Q: The target is a Nudix hydrolase domain-containing protein from the Parcubacteria group.

Target sequence: MMKIQRRKANFVPFRRTRGGVEVYLSQRSKIAKQFPDMWSFWGGGIEEGESPEQAMRREVKEELVYEFPLCTFFGIYYDTAPNEKHIFYAEVGDDFENEIEIKEGQGGKFFSRREIAGLLNLVPGDELALNDLFALLEGR

Starting nanobody, numbered sequentially along the chain: QVQLVESGGGLVQAEGSLRLSCLVSGDVLSSGAGGWYRQAPGKQREFVARILSDDRIKYADSVRGRFTISKDNSKKTLYLQMGSLQPEDTAVYYCRLVSRDIYWGQGTQVTVSS

Predicted complex (target, then binder):
């Protein structure tokens, strides 16, 4: 039986453009203990006594200095560590990148589905959640 | 019931100053994220400044150093002090509050003449 290393709460901001749906990902620090220099979701570990949503909101405030009213729980996914990832998503406006302050990692970027498919340094396993999320959002 | 009512707009000469106020009905300002946005004729609404529930502040690059966002929880009011105003700052200014929902004010016109 494979043991879960960490329970994480993750956040995927998305936007709709004329070219389709894009998601905002985080590039991990080059010295991160897990998956250094790779692209993944925003968020972090769920602390004792927190719900996954509480953890996600705390981490988003710490990492992006950002607050939002509603998000949608997408599901539970696993990377190859393995970490158990509770994933939430929310639509963001055109000013999202102007409103946030990135406090952790190397920065963030919006990716199209095609760009993610060509991304060589995505955290292994995260493609499953991203494929399902794009299918949902593009299916309208 | 949460309502946001802006005031303090008007006509001002370039390099002048204005202070916008946004009165928030209801007991939600202290726990919410306040912000100011603006929309010039024929343009999309753009971000100006926001202050989070824990008082962390961010400004758009175009206004940094000239504008100051603040709030007074006891008066239930969000403020935007605008200095060194330029004709490019002419717009309808809207306050926004993010709490359990997103609330917008009706907007107040700011016109900066050269």
């Amino acid at each position: 039986m494979m043991k879960i290393q960490r329970r994480k709460a993750n956040f995927v901001p998305f936007r709709r453009t004329r070219g389709g749906v894009e998601v905002y990902l985080s590039q991990r620090s080059k010295i991160a203990k897990q998956f250094p220099d790779m692209w993944s979701f925003w968020g972090g570990g769920i602390e004792e006594g927190e719900s996954p949503e509480q953890a996600m909101r705390r981490e988003v405030k710490e990492e992006l200095v950002y607050e939002f009213p509603l998000c949608t729980f997408f599901g539970i996914y696993y990377d190859t560590a393995p970490n158990e990832k509770h994933i939430f998503y929310a639509e963001v406006g055109d000013d999202f990148e102007n409103e946030i302050e990135i406090k952790e990692g190397q920065g963030g970027k919006f990716f199209s589905r095609r760009e993610i498919a060509g991304l060589l340094n995505l955290v292994p396993g995260d493609e499953l959640a991203l494929n399902d999320l794009f299918a949902l959002l593009e299916g309208r | 019931q949460v309502q946001l009512v802006e005031s303090g707009g008007g006509l001002v000469q370039a390099e002048g100053s204005l202070r916008l106020s946004c009165l928030v009905s209801g007991d939600v300002l202290s726990s919410g994220a306040g912000g100011w946005y603006r929309q010039a004729p024929g343009k999309q609404r753009e971000f100006v400044a926001r202050i989070l529930s824990d008082d962390r502040i961010k400004y758009a690059d175009s206004v940094r150093g000239r504008f100051t966002i603040s709030k007074d929880n006891s008066k239930k009011t969000l403020y935007l002090q605008m200095g060194s105003l330029q004709p490019e700052d002419t717009a309808v200014y809207y306050c926004r509050l993010v709490s359990r929902d997103i609330y917008w004010g009706q907007g107040t016109q700011v016109t900066v003449s050269s």

A: All structures and binding outcomes here are computer predictions, not measurements.

Q: Is predicted binding preserved, improved or reduced following L52K+D101W?

A: Greatly reduced. The binder's Leu52, in CDR2, rests against the target's Val65 and Glu67, while its Asp101, in CDR3, only grazes the target's Pro69. The variant has no reliable docking arrangement. Lysine may suit that close nonpolar contact poorly, but the bulky tryptophan could also be responsible.

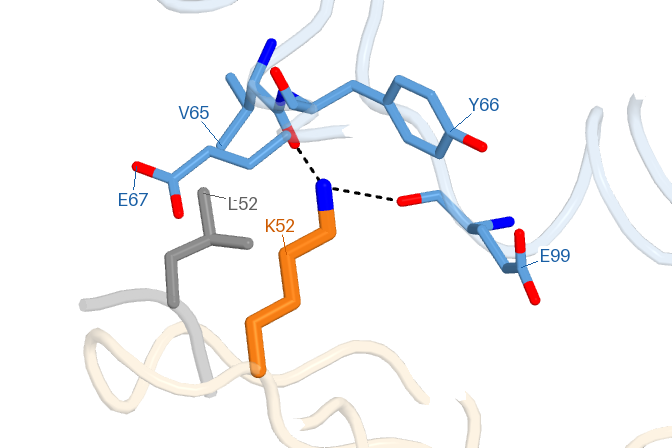
L52K near the target's Val65, Tyr66, Glu67 and Glu99, with the old side chain gray, the new one orange and target residues blue. Throughout, dashed lines are the polar contacts of just the one model drawn; the text goes by what most predictions agree on, which may be fewer bonds.

Q: Claim: S53H+R96H is a better predicted binder than the running best. Agree or disagree?

A: Disagree; it is predicted to bind far worse. The binder's Ser53 hydrogen-bonds to the target's Glu67 through both backbone and side chain, and its Arg96 forms a salt bridge with the target's Glu99. Histidine is larger than serine and, unlike arginine, mostly uncharged. Either edit could explain why the variant finds no dependable placement.

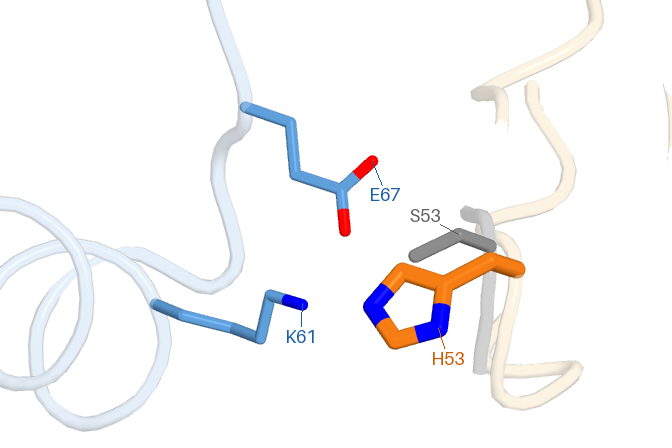
S53H, overlaid on the earlier design's pose, with the target's Lys61 and Glu67.

Q: What does G32Y+R50Y do to predicted binding strength?

A: It decreases sharply, and no convincing complex emerges. The binder's Gly32, in CDR1, has little contact to lose, but its Arg50, in CDR2, hydrogen-bonds to the backbone of the target's Val65 and Glu99. Tyrosine probably cannot replace arginine's several hydrogen-bond donors, though this pair does not separate the two edits.

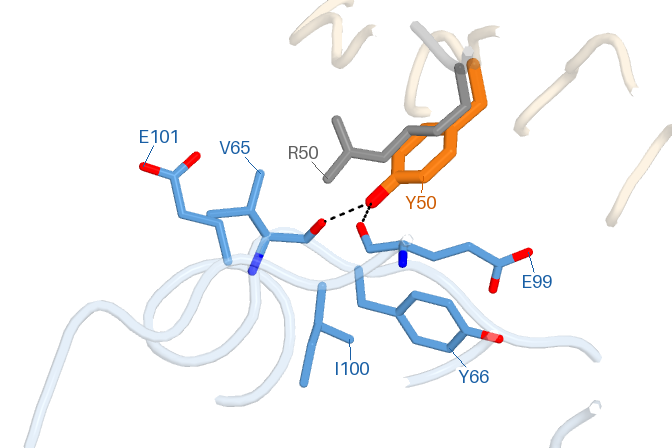
R50Y beside the target's Val65, Tyr66 and Glu99.

Q: With V28I+A33I, is modelled binding preserved, improved or reduced?

A: Improved, so both edits carry forward. The binder's residue 28 makes no lasting target contact either way. Its Ala33 touches only the target's Glu67, whereas Ile33 spans Tyr66, Glu67 and Pro69, suggesting that the larger hydrophobic group fills space along this loop. The binder's Arg50 and Leu52 also reach the target's Tyr66, although some contacts with Val65 and a backbone hydrogen bond to Asp95 disappear.

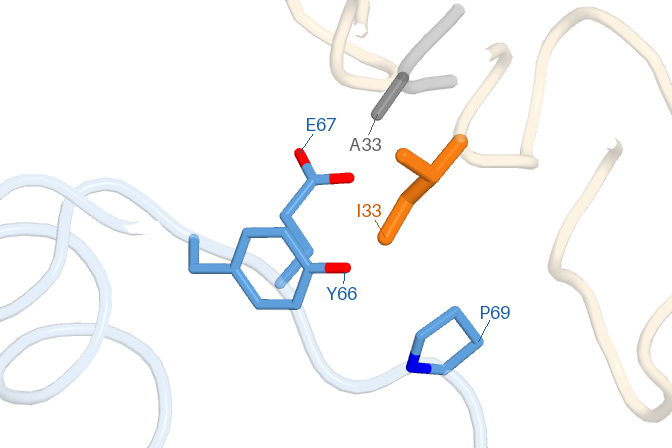
A33I with the target's Tyr66, Glu67 and Pro69.

Q: Claim: G32Y+R100K should bind better than the running best. Agree or disagree?

A: Agree, it is predicted to bind better, and both edits stay. The binder's Tyr32 brushes the target's Glu67, where glycine has no lasting contact. Its Arg100 skims the target's Pro69 and Leu70, and Lys100 skims only Leu70. Such faint contacts do not explain the gain. Tyr32 is acceptable here, which casts more suspicion on R50Y in the earlier step.

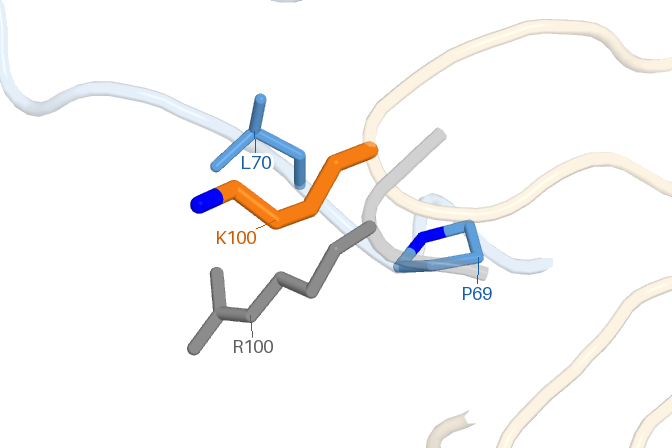
R100K near the target's Pro69 and Leu70.

Q: How does R56D+R96K affect computed binding strength?

A: It increases, and this becomes the running best. The binder's Arg56, in CDR2, puts a positive charge beside the target's Lys61, a helix residue. Asp56 turns that repulsion into a salt bridge. The binder's Lys96 keeps the bridge that arginine makes with the target's Glu99. The charge reversal is the likelier cause, though neither edit appears alone.

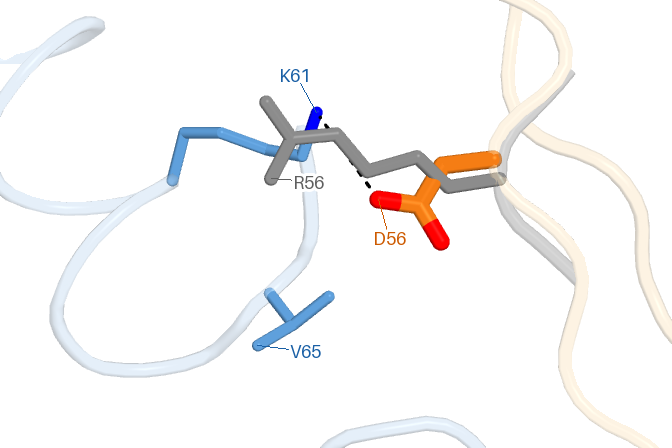
R56D with the target's Lys61 and Val65.

Q: Does I33F+R50H+S99D preserve, improve or reduce predicted binding?

A: It reduces it greatly, leaving no trustworthy pose. Phenylalanine may crowd the target's Tyr66, Glu67 and Pro69, where the binder's Ile33 fits. Histidine lacks the reach of the binder's Arg50 toward the target's backbone. Aspartate adds negative charge near an acidic surface, replacing a serine that just skirts the target's Pro69 and Leu70. Any of these could contribute.

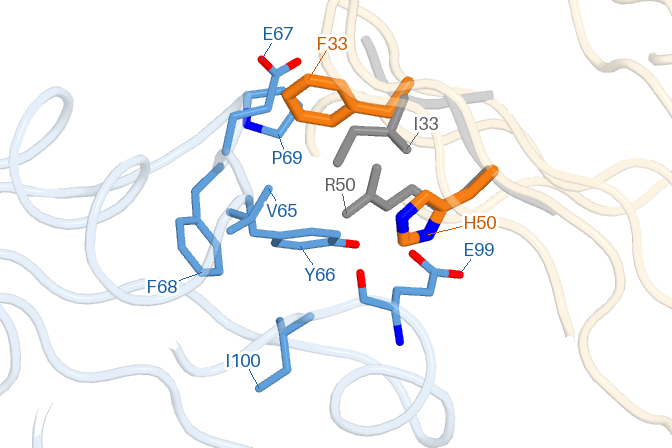
R50H and I33F, overlaid on the earlier design's pose, with the target's Val65 through Pro69 and Glu99.

Q: Claim: D56T+K58S beats the running best in predicted binding. Agree or disagree?

A: Disagree; the prediction is far worse, with no settled binding position. Threonine cannot form the binder's Asp56 salt bridge to the target's Lys61. The binder's Lys58, also in CDR2, hydrogen-bonds to the backbone of the target's Asn98 and Ile100 while lying along Glu99 and Glu101. Serine is probably too short to do the same.

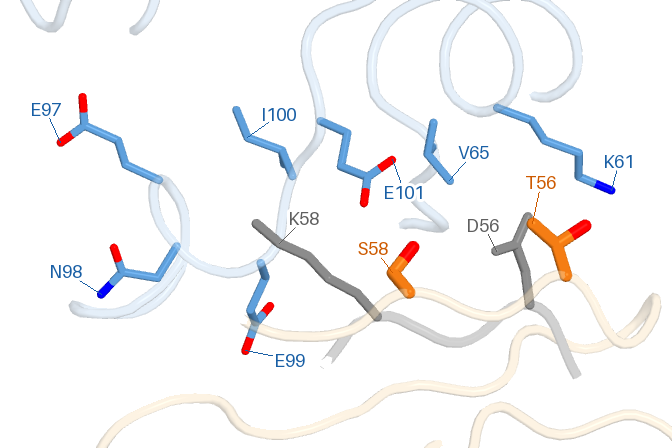
K58S and D56T with the target's Lys61 and Asn98 through Glu101.

Q: Identify the impact of R50M+K58N on expected binding strength.

A: It falls steeply, and the variant cannot be placed with confidence. Methionine keeps much of the length of the binder's Arg50 but cannot donate its hydrogen bonds. Asparagine can donate, but lacks the reach and charge of Lys58. The pair removes both positive groups that grip the target's backbone around Glu99, a plausible reason for the loss.

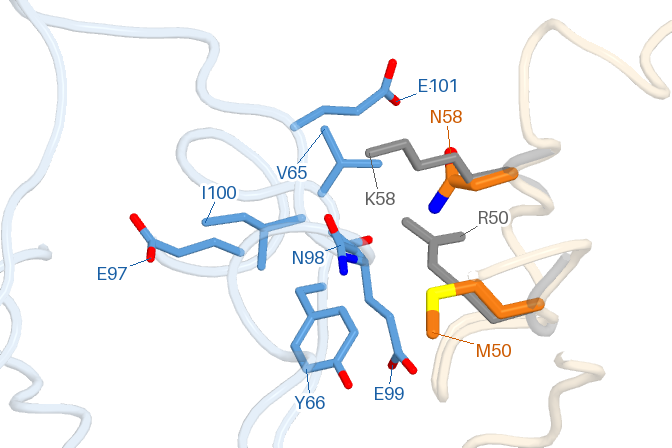
K58N and R50M, overlaid on the earlier design's pose, with the target's Val65 and Asn98 through Glu101.

Q: Is predicted binding preserved, improved or reduced after Y32I+I33H+K96S?

A: Greatly reduced. The binder's His33 keeps isoleucine's contacts with the target's Tyr66, Glu67 and Pro69, and adds hydrogen bonds to Tyr66 and Glu67. However, its Ser96 loses lysine's salt bridge to the target's Glu99, and its Ile32 loses tyrosine's light touch on Glu67 and Pro69. The missing bridge is the leading suspect, and the extra hydrogen bonds do not rescue the combination.

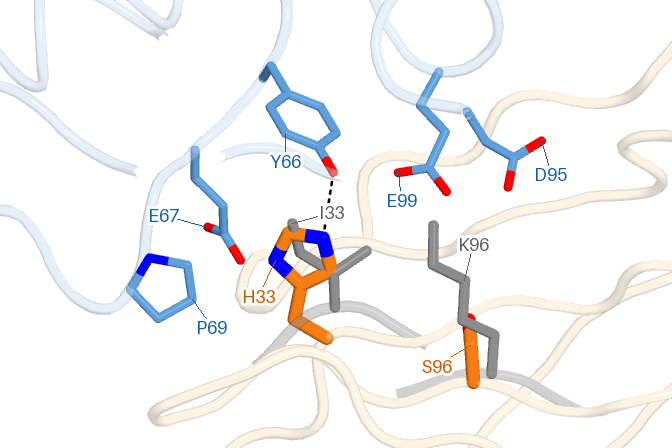
I33H and K96S with the target's Tyr66, Glu67, Pro69 and Glu99.

Q: Claim: V98W+I102R is a better modelled binder than the running best. Agree or disagree?

A: Disagree; it is predicted to be about equal, so neither edit is kept. In the binder's CDR3, Val98 leans on the target's Pro69, and Trp98 extends this to Tyr66 and Phe68. The binder's Ile102 hardly reaches the target's Gly93, whereas Arg102 lies against Val92 and Gly93 and hydrogen-bonds to the backbone of Glu91. The contacts do not explain why this broader interface brings no gain.

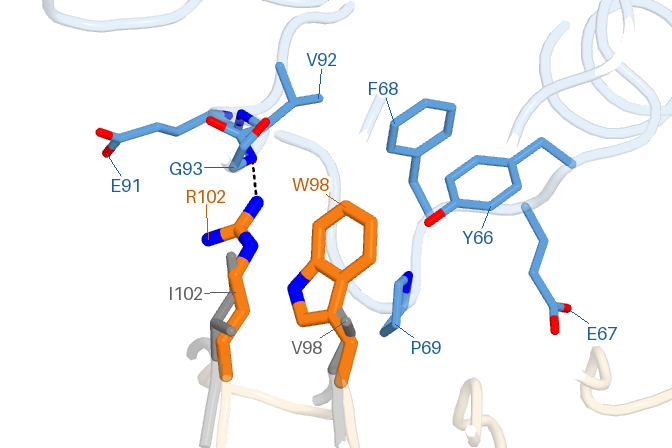
V98W and I102R with the target's Tyr66, Phe68, Pro69 and Glu91 through Gly93.

Q: What happens to predicted binding strength with S53N+S99M?

A: It drops heavily, and no credible complex forms. The binder's Ser99 is only at the fringe of the target's Pro69 and Leu70, while its Ser53 is hydrogen-bonded to the target's Glu67. Asparagine is polar too, but may not match serine's compact geometry. Methionine's added bulk remains another possible cause.

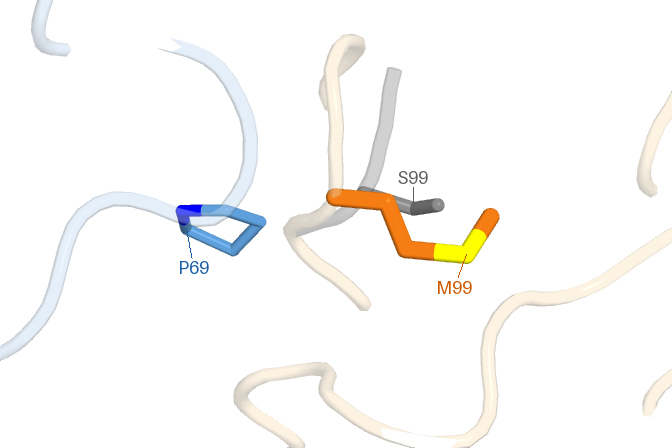
S99M, overlaid on the earlier design's pose, near the target's Pro69.

Q: Following Y32W+S53Y, is computed binding preserved, improved or reduced?

A: Reduced. The binder's Tyr53 keeps the backbone hydrogen bond to the target's Glu67 but loses the one from serine's side chain. Its Trp32 gives up tyrosine's faint contacts with the target's Glu67 and Pro69. Together with the histidine and asparagine variants, this suggests that position 53 prefers a small hydroxyl-bearing residue, although each comes with a second edit.

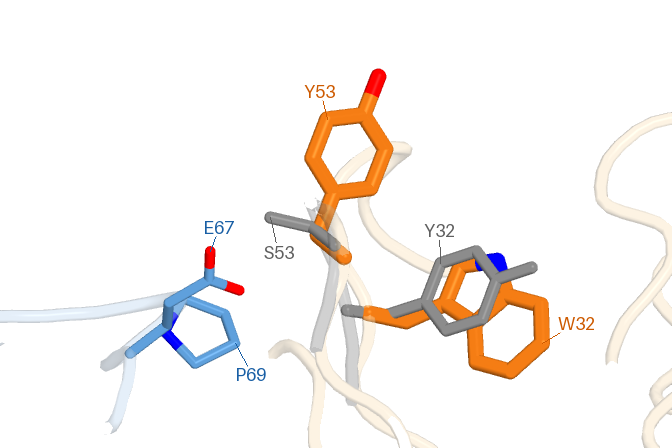
S53Y and Y32W with the target's Glu67 and Pro69.

Q: Claim: I57A+V98I+I102R is expected to outdo the running best. Agree or disagree?

A: Agree, predicted binding is better, and all three edits carry forward. The binder's residue 57 has no lasting target contact before or after. Its Ile98 meets the target's Pro69 as valine does, and Arg102 again trades a marginal contact for a hold on Gly93 and the backbone of Glu91. The binder's Ser31 also gains a hydrogen bond to the target's Glu67. Since Arg102 brings no net gain alongside Trp98, its companions probably matter.

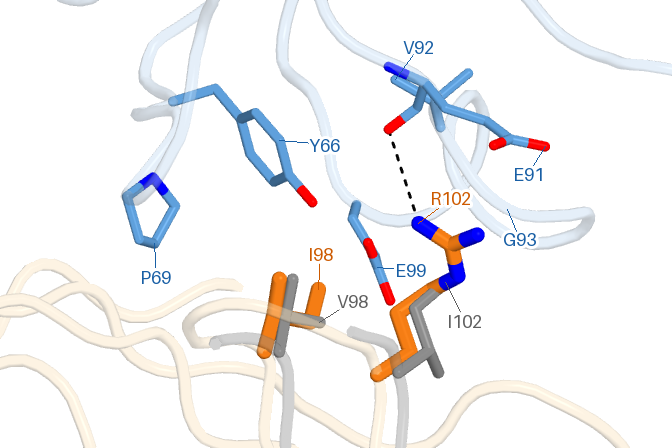
I102R and V98I with the target's Pro69, Glu91, Val92 and Gly93.

Q: Identify the effect of S31A+R50L on modelled binding strength.

A: It decreases. The binder's Ala31 loses serine's hydrogen bond to the target's Glu67 and merely grazes Pro69. Its Leu50 touches the target's Tyr66 and Glu99 but cannot make arginine's bonds to the Val65 and Glu99 backbone. The binder's Lys58 takes these over while releasing the target's Asn98, and its Phe47 loses contact with Asn98 and Glu99. The compensation appears incomplete.

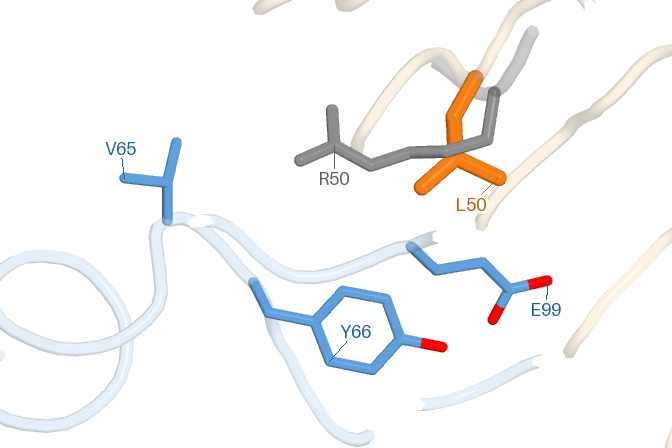
R50L with the target's Val65, Tyr66 and Glu99.

Q: Is expected binding preserved, improved or reduced by K58S+R102E?

A: Greatly reduced. The binder's Ser58 hydrogen-bonds to the target's Glu101 but loses lysine's bonds to the backbone of Asn98 and Ile100. Its Glu102 loses arginine's bond to the target's Glu91 backbone and scarcely reaches Gly93. The link from the binder's Ser31 to the target's Glu67 also goes. Both edits remove positive charge facing an acidic surface, so both may contribute.

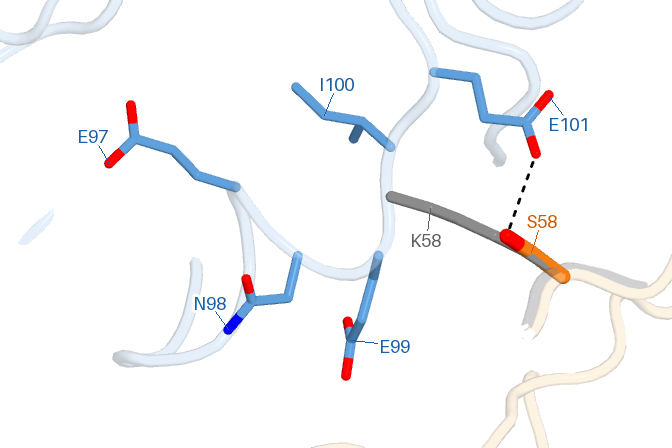
K58S with the target's Glu97 through Glu101.

Q: Which design comes out best overall?

A: The one carrying V28I+G32Y+A33I+R56D+I57A+R96K+V98I+R100K+I102R. It is predicted to bind far better than the starting nanobody, with a confidently modelled interface.

Its sequence: QVQLVESGGGLVQAEGSLRLSCLVSGDILSSYIGGWYRQAPGKQREFVARILSDDDAKYADSVRGRFTISKDNSKKTLYLQMGSLQPEDTAVYYCKLISKDRYWGQGTQVTVSS

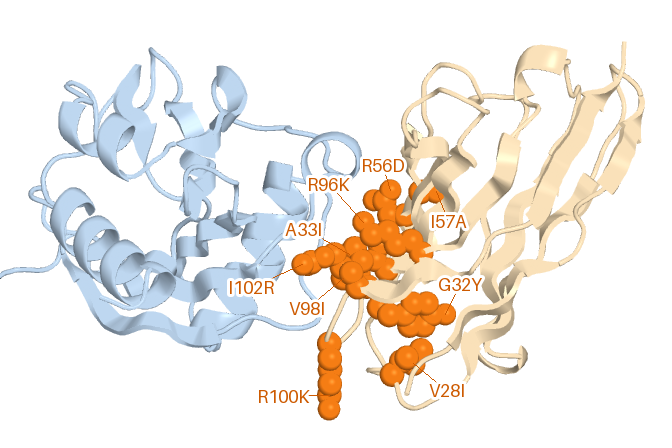
The whole final complex, with the target pale blue, the binder pale orange and side chains that differ from the start as orange spheres.

Q: What does this target want from a binder?

A: The predictions favor long, positive side chains around the target's Glu99. The binder's Arg50 and Lys58 donate hydrogen bonds to the target's backbone, and its Lys96 bridges to the target's Asp95 and Glu99. The binder's framework supports this patch through Tyr37, Arg45 and Phe47, while its Arg102 reaches the target's Glu91 backbone. Opposite the target's Lys61, the preference reverses, and the binder's Asp54 and Asp56 supply negative charge.

Along the target's loop from Tyr66 to Pro69, the predictions favor medium-sized hydrophobic groups, namely the binder's Ile33, Leu52 and Ile98, with small hydroxyls at its Ser31 and Ser53 to bond with the target's Glu67.

They disfavor replacing the binder's Arg50 or Lys58, removing the positive charge at 96, or enlarging Ser53, and extra contacts alone do not ensure a gain. Because every step combines edits, these single-position preferences remain inferences.